# Reading a nanobody interface, residue by residue

The starting design is a 123-residue nanobody set against a Nanoarchaeota archaeon protein annotated as containing an rRNA small subunit methyltransferase F RNA-binding PUA-like domain. Every structure and binding outcome here is a computed prediction, not a measurement.

Target: MQKIKILNSKEIKKILKELEYFGFKDKLNYAFLKNNDDKIFLLSKKFGEIDTARLRINNLGLYFGKQEKSGIRLTIEGTQLIKPSKNVIELDDKQIRQWILGKDLEIKSEAKGFLVIKNKNDFFGCGAYKDGKLLNYIPKNRRLTSKNID

Starting nanobody: QVQLVESGGGLVQAGGSLRLSCAASGRTLSILAMAWFRQAPGKEREFVAAVFFDVVTKYADSVKGRFTISRDNAKNTVFLQMNSLKPEDTAVYYCAAGTYFSDLSDIEDYDYWGQGTQVTVSS

The predicted pose of the binder on its target:
Amino acid sequence: MQKIKILNSKEIKKILKELEYFGFKDKLNYAFLKNNDDKIFLLSKKFGEIDTARLRINNLGLYFGKQEKSGIRLTIEGTQLIKPSKNVIELDDKQIRQWILGKDLEIKSEAKGFLVIKNKNDFFGCGAYKDGKLLNYIPKNRRLTSKNID
Amino acid sequence: QVQLVESGGGLVQAGGSLRLSCAASGRTLSILAMAWFRQAPGKEREFVAAVFFDVVTKYADSVKGRFTISRDNAKNTVFLQMNSLKPEDTAVYYCAAGTYFSDLSDIEDYDYWGQGTQVTVSS
Repeated sequence: MQKIKILNSKEIKKILKELEYFGFKDKLNYAFLKNNDDKIFLLSKKFGEIDTARLRINNLGLYFGKQEKSGIRLTIEGTQLIKPSKNVIELDDKQIRQWILGKDLEIKSEAKGFLVIKNKNDFFGCGAYKDGKLLNYIPKNRRLTSKNID
Repeated sequence: QVQLVESGGGLVQAGGSLRLSCAASGRTLSILAMAWFRQAPGKEREFVAAVFFDVVTKYADSVKGRFTISRDNAKNTVFLQMNSLKPEDTAVYYCAAGTYFSDLSDIEDYDYWGQGTQVTVSS
């Protein structure tokens, strides 16, 4: 059974401060929940029937990211929500196709932590940058296979 | 929860064109792909076209070169431009969306479906 904490304003401010690494300086008008694996979930503060009536025991709202020693590892949804402006790499069409297949990429960056992936107007989560390589953290069930690409 | 609403269906003469639209609402940030499937009377629902974000498209062989799928992620809308329509394109066209994938053409990878819009192509 997952242990879930509803975060107070002090804890939320700490997370918002960590999000400044990604250039995000706005408010997130959501309730913040965190589980015992440091995964952060965002729940709409409008407790209307659409948002709350769709919750299940294991569905805690939008899975936003995971707090880790090196910062917050944003999910695809997290990057789409906050639209990072710092520590972002814009991949061209060939590179993004490799990324969505789950490949690590060889790139140069000055990032000292997570690096957010962008192509055109879309954000594709983030990876860890280490030793000239961007490690791909896209979950296997959110990747395409080569048979989907012509 | 995601709701999908199709529009743009209708009656058209063979050789003509139609543009279908599908708007997604609700928890749309989790949608990775949107697709069109179709079902003719007495037949199984079949894959037509899909788009992953706006990066990768996939088409059924029967529509390649005639149909174009596109997606406006900012408006959570997918389109199907159908050109050079044939009577065998007559079907109910369904919009679909999914959050987890291995195959863009696999009907079981799509969790959310619209009500469908009828396309009828007369000879």

Residues are numbered sequentially along each chain, without an antibody numbering scheme.

All three binding loops meet the target. CDR1 lies against the target's Leu62, Glu77 and Leu81. CDR2 covers a largely hydrophobic patch that includes target Ile100, Phe124 and Leu144. CDR3 follows the target's C-terminal loop from Asn141 to Asn148.

## 1. What happens with a branched side chain at 101?

F101I replaces a CDR3 phenylalanine that forms a main-chain hydrogen bond with target Asn141.

Prediction: The mutant is about as likely to bind as the starting design, which remains the current lead. Ile101 keeps the bond and adds packing on target Leu144, while nearby Leu104 loses its contacts with target Asn148. A main-chain bond needs no aromatic ring, which may explain the tolerance.

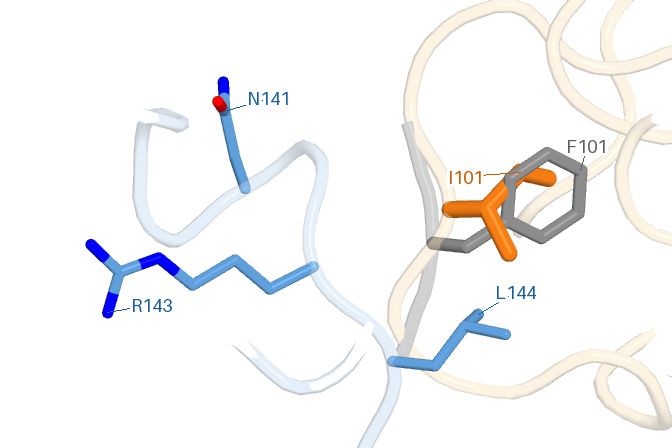
F101I near target Asn141, Arg143 and Leu144, with the old side chain gray, the new one orange and target residues blue. The close-ups each come from a single predicted structure, whose polar contacts are dashed; some don't hold up in repeat predictions, and the text doesn't count them.

## 2. How does isoleucine compare with leucine at 29?

L29I changes a CDR1 leucine resting on target Leu62 and Leu81.

Prediction: Binding becomes far less likely, by the model, which cannot place the nanobody reliably. Isoleucine is just as hydrophobic but branches closer to the backbone, so shape is the probable issue.

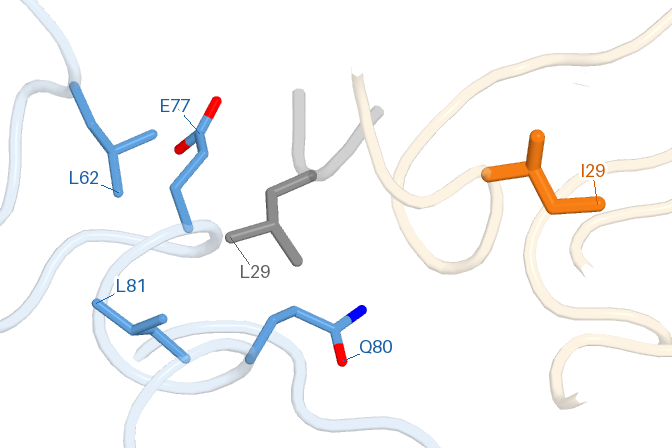
L29I overlaid on the earlier design's pose, with target Leu62, Glu77, Gln80 and Leu81.

## 3. What does a negative charge do at 100?

Y100E replaces a CDR3 tyrosine that packs against target Asn141 and Arg142.

Prediction: This mutant is more likely to bind and becomes the current lead. Glu100 still packs on Asn141 and now hydrogen-bonds to it. An acid may also suit a target loop carrying Lys140, Arg142 and Arg143, although no salt bridge appears.

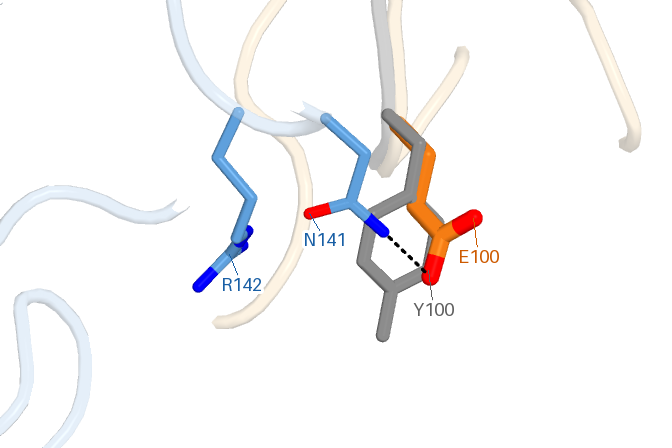
Y100E beside target Asn141 and Arg142.

## 4. How do tryptophan at 56 and leucine at 101 fare together?

V56W/F101L alters CDR2's Val56, which contacts target Leu144 and Ile149, and Phe101, the main-chain partner of target Asn141.

Prediction: The model rates binding as much less likely and finds no dependable pose. Tryptophan may be too large for valine's space, and position 101 has already accepted isoleucine. Still, neither replacement is tested alone.

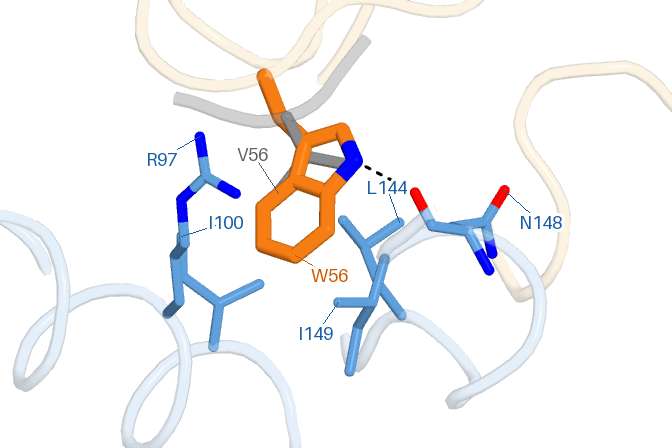
V56W among target Arg97, Ile100, Leu144, Asn148 and Ile149.

## 5. What about serine at 54 with isoleucine at 101?

D54S/F101I removes a CDR2 aspartate close to the similarly charged target Asp122. It also revisits Phe101, bonded through its backbone to target Asn141.

Prediction: The pair is more likely to bind, by the model, and both replacements join the current lead. Ser54 only grazes Asp122, Ile101 keeps the backbone bond, and the nanobody's Asp103 gains a salt bridge to target Lys147. Relief of charge repulsion is a plausible cause, since F101I alone made little difference earlier, but D54S is never tested by itself.

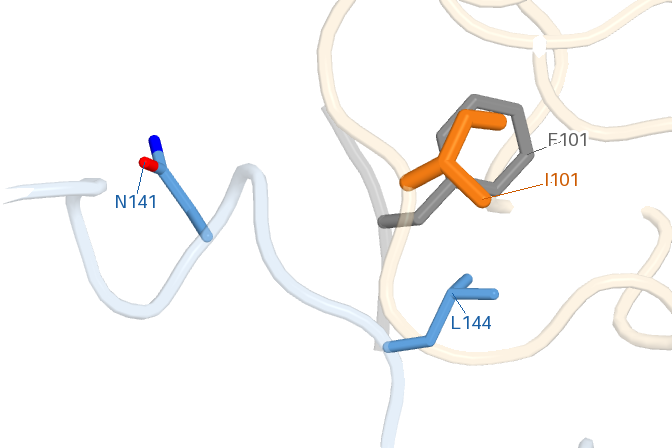
F101I next to target Asn141 and Leu144.

## 6. What does a large ring do at 102?

S102W replaces a CDR3 serine that makes backbone hydrogen bonds with target Thr145 and Asn148.

Prediction: Binding is much less likely than for the current lead. Trp102 packs on target Asn141 and keeps the Asn148 bond but loses the one to Thr145. Over in CDR1, Ser30 loses its hydrogen bond to target Glu77, suggesting that the bulk shifts the whole nanobody.

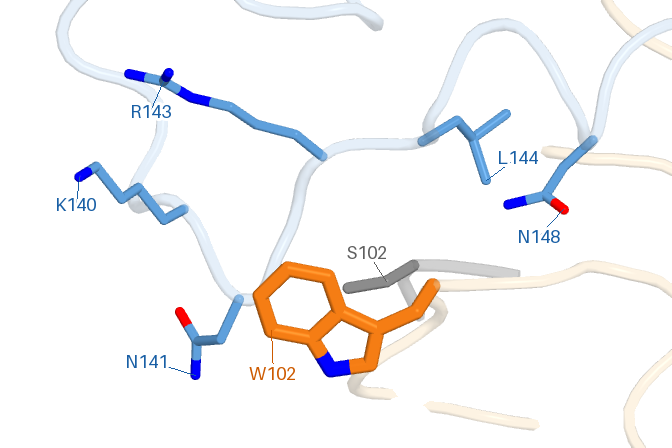
S102W with target Lys140, Asn141, Arg143, Leu144 and Asn148.

## 7. How does a smaller hydrophobe behave at 52?

F52V shrinks a CDR2 phenylalanine that sits against target Ile100 and Leu144.

Prediction: By the model, the mutant is far less likely to bind, and its placement becomes uncertain. Valine is probably too short to bridge these two residues, one on a helix and the other on the C-terminal loop.

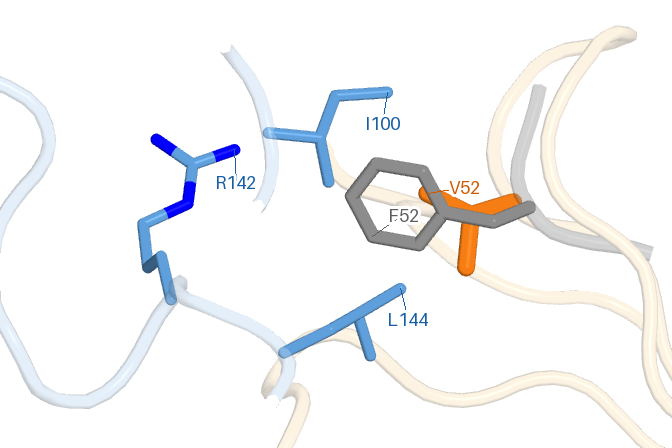
F52V near target Ile100, Arg142 and Leu144.

## 8. What happens with leucine at 100?

E100L replaces the nanobody glutamate that packs on and hydrogen-bonds to target Asn141.

Prediction: The modelled likelihood of binding drops sharply. Leu100 hardly reaches target Asn141 or Arg142, and Ser30 lets go of target Glu77, although nanobody residues 57–59 pick up contacts with target Asp150. Leucine offers neither a polar group nor tyrosine's broad ring, so it seems a poor match for this polar spot.

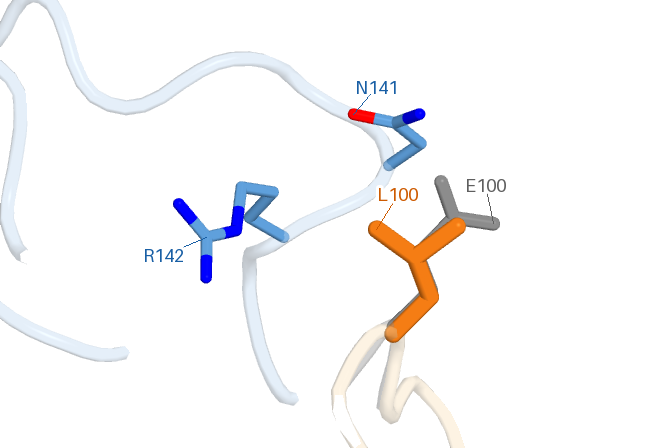
E100L beside target Asn141 and Arg142.

## 9. How do phenylalanine at 32 and isoleucine at 104 combine?

L32F/L104I changes two leucines. CDR1's Leu32 contacts target Ile76 and Arg142, while CDR3's Leu104 packs on target Leu144 and Asn148, with a backbone bond to the latter.

Prediction: This combination is far less likely to bind. Phe32 adds contact with target Glu77, while Ser30 loses its hold on both Glu77 and Arg142. Ile104 stays on Asn148 but leaves Leu144. Crowding by the ring or lost hydrophobic packing could each be responsible.

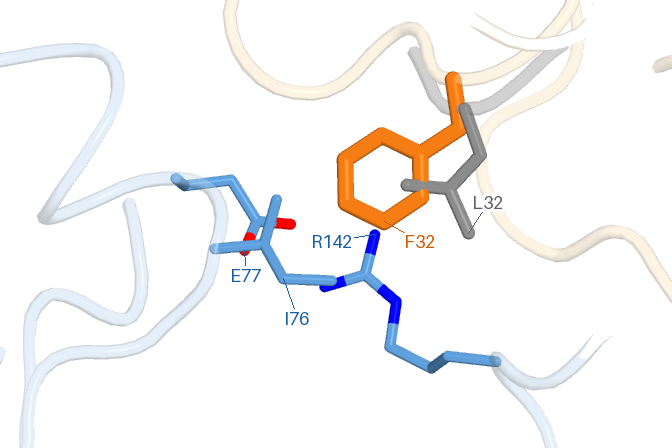
L32F with target Ile76, Glu77 and Arg142.

## 10. What if the acid moves from 100 to 99?

T99D/E100N changes CDR3's Thr99, which has a backbone bond to target Arg142, and Glu100, which packs on and bonds to target Asn141.

Prediction: The model makes binding much less likely. Both hydrogen bonds survive, but the shorter Asn100 no longer packs on Asn141, and the Ser30 bond to target Glu77 disappears. Glutamate's reach or the position of its charge may matter, though Asp99 could equally be the cause.

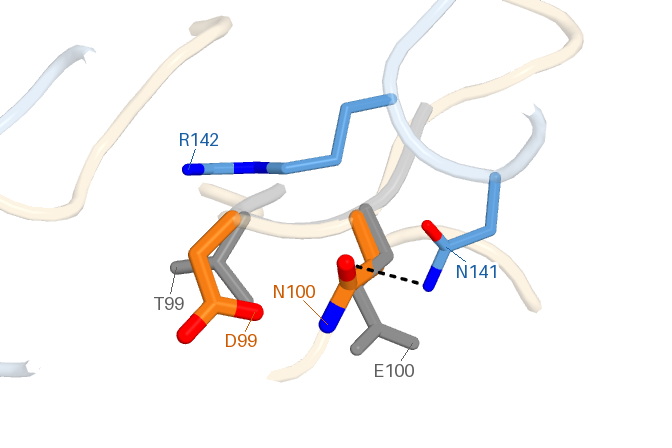
T99D/E100N near target Asn141 and Arg142.

## 11. What does aspartate do at 102?

S102D puts a charge on the CDR3 position whose backbone bonds to target Thr145 and Asn148.

Prediction: The mutant is less likely to bind, though the drop is smaller than with tryptophan. Asp102 bonds to both residues and adds a salt bridge to target Lys147. Meanwhile, Leu29 loses target Gln80 and Ser30 loses its bond to target Glu77. Both replacements at 102 may disturb a fit that compact serine allows.

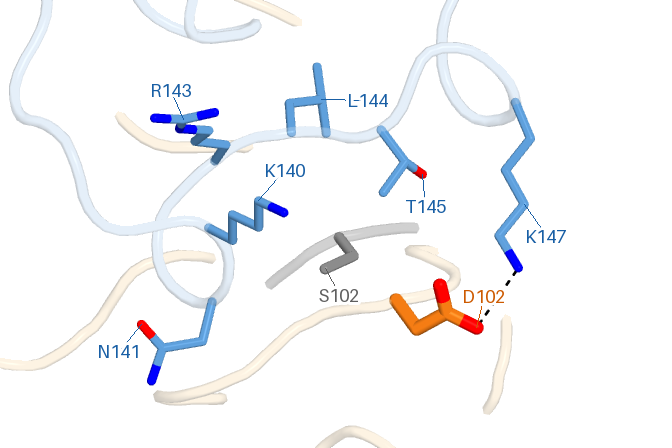
S102D with target Lys140, Asn141, Arg143, Leu144, Thr145 and Lys147.

## 12. What does glutamine do at 109?

D109Q neutralizes a CDR3 aspartate that has no lasting contact with the target.

Prediction: Binding is more likely, by the model, and this mutant becomes the current lead. Gln109 also makes no stable contact. Nanobody residues 57–59 engage target Asp150, while Val55 releases target Ile96 and Arg97. Those Asp150 contacts also appear in unfavorable mutants, so they do not explain the gain. An indirect effect on CDR3 shape or charge is possible.

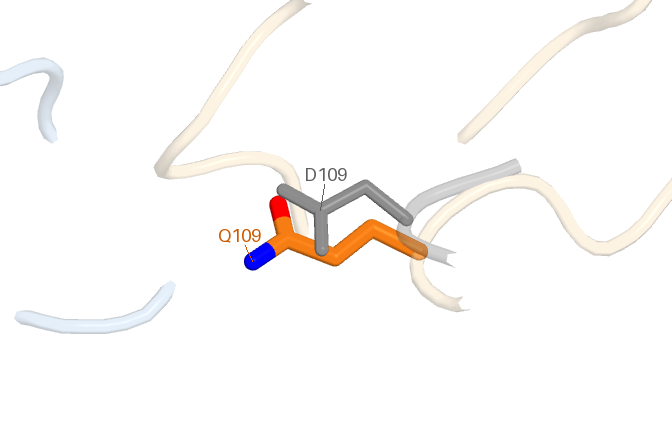
D109Q, with no target residue near enough to draw.

## 13. How does threonine compare with lysine at 58?

K58T shortens a CDR2 lysine lying against target Asn148 and Asp150.

Prediction: The modelled chance of binding is essentially unchanged, and Lys58 stays. Thr58 makes no lasting contact, and its neighbors lose their backbone bonds to Asp150. Val55 regains target Ile96 and Arg97, which may compensate.

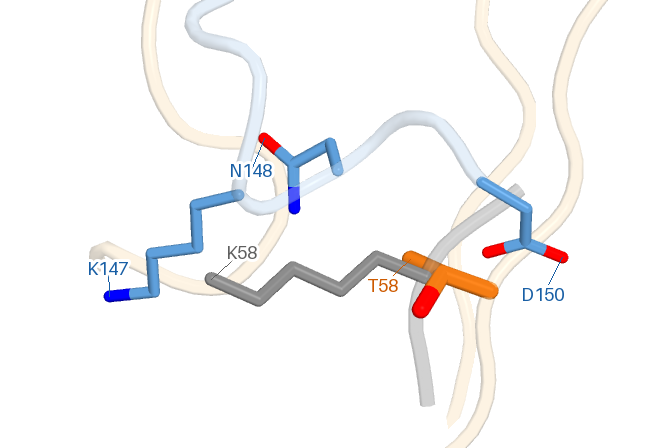
K58T near target Lys147, Asn148 and Asp150.

## 14. And how does isoleucine compare there?

K58I swaps the same lysine, on target Asn148 and Asp150, for a hydrophobe.

Prediction: Binding is about as likely as before, so the current lead stands. Ile58 just brushes Asn148, Thr57 loses its bond to Asp150, and Val55 again gains contacts. CDR2 seems to have more than one comparable way to settle.

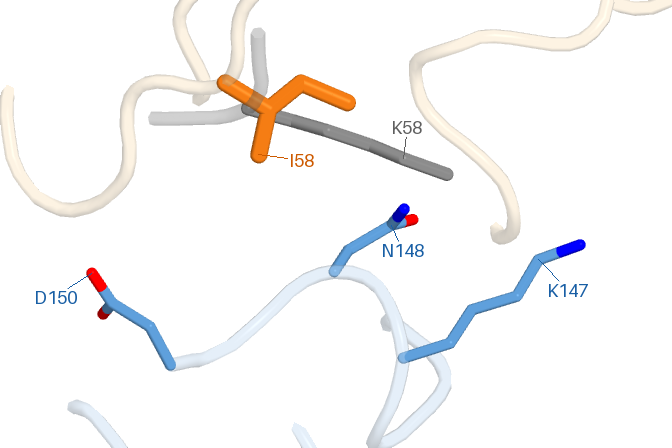
K58I near target Lys147, Asn148 and Asp150.

## 15. What role does the hydroxyl at 59 play?

Y59F removes the hydroxyl from a CDR2 tyrosine whose backbone bonds to target Asp150.

Prediction: The model sees no real difference in the likelihood of binding, and Tyr59 is retained. Phe59 makes the same backbone bond, so the hydroxyl appears dispensable.

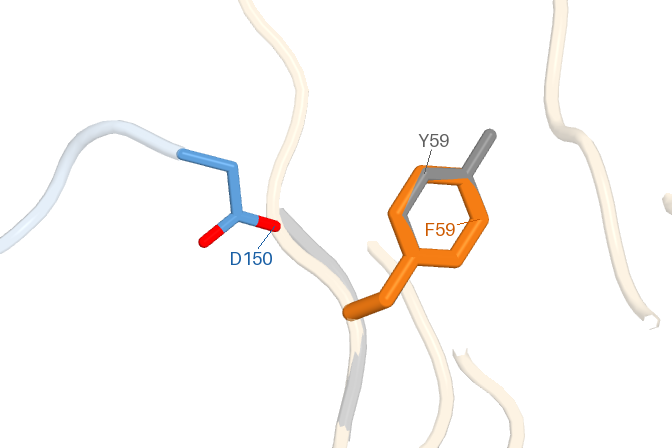
Y59F beside target Asp150.

## What this target wants

The best design overall carries D54S/Y100E/F101I/D109Q. By the model, it is far more likely to bind than the starting nanobody, and its interface is confidently predicted.

Final nanobody: QVQLVESGGGLVQAGGSLRLSCAASGRTLSILAMAWFRQAPGKEREFVAAVFFSVVTKYADSVKGRFTISRDNAKNTVFLQMNSLKPEDTAVYYCAAGTEISDLSDIEQYDYWGQGTQVTVSS

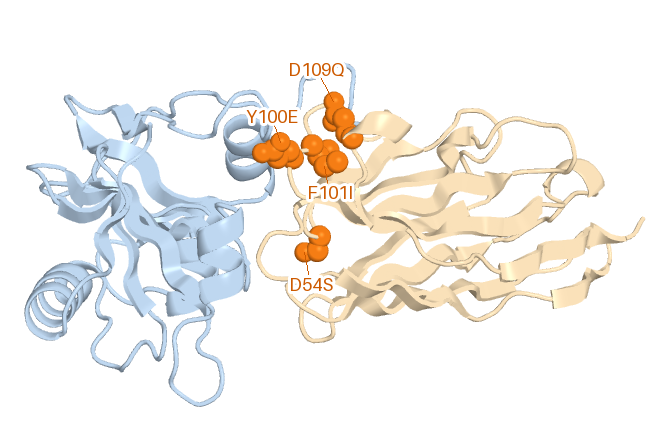
The whole final complex, with the target pale blue, the nanobody pale orange and the changed side chains as orange spheres.

The predictions favor closely fitted hydrophobic anchors: Leu29 against target Leu62 and Leu81, and Phe52 against target Ile100 and Leu144. The nanobody's Leu32, Val56 and Leu104 also look worth keeping, though each was changed only in a pair.

Among polar positions, they favor Glu100 against target Asn141, a small uncharged Ser102 and, more tentatively, Ser54, which ends up hydrogen-bonded to target Asp122. Ser30's bond to target Glu77 is a useful marker, since it disappears in every unfavorable mutant that retains a pose. Gln109 is preferred for reasons the contacts leave open, while nanobody positions 58, 59 and 101 allow some variation.

The predictions argue against reshaping or shrinking the anchors, putting leucine at 100, adding bulk or an acid at 102, and probably placing an acid beside target Asp122. A new contact, even a salt bridge, can accompany a poorer prediction when CDR1 loses its grip.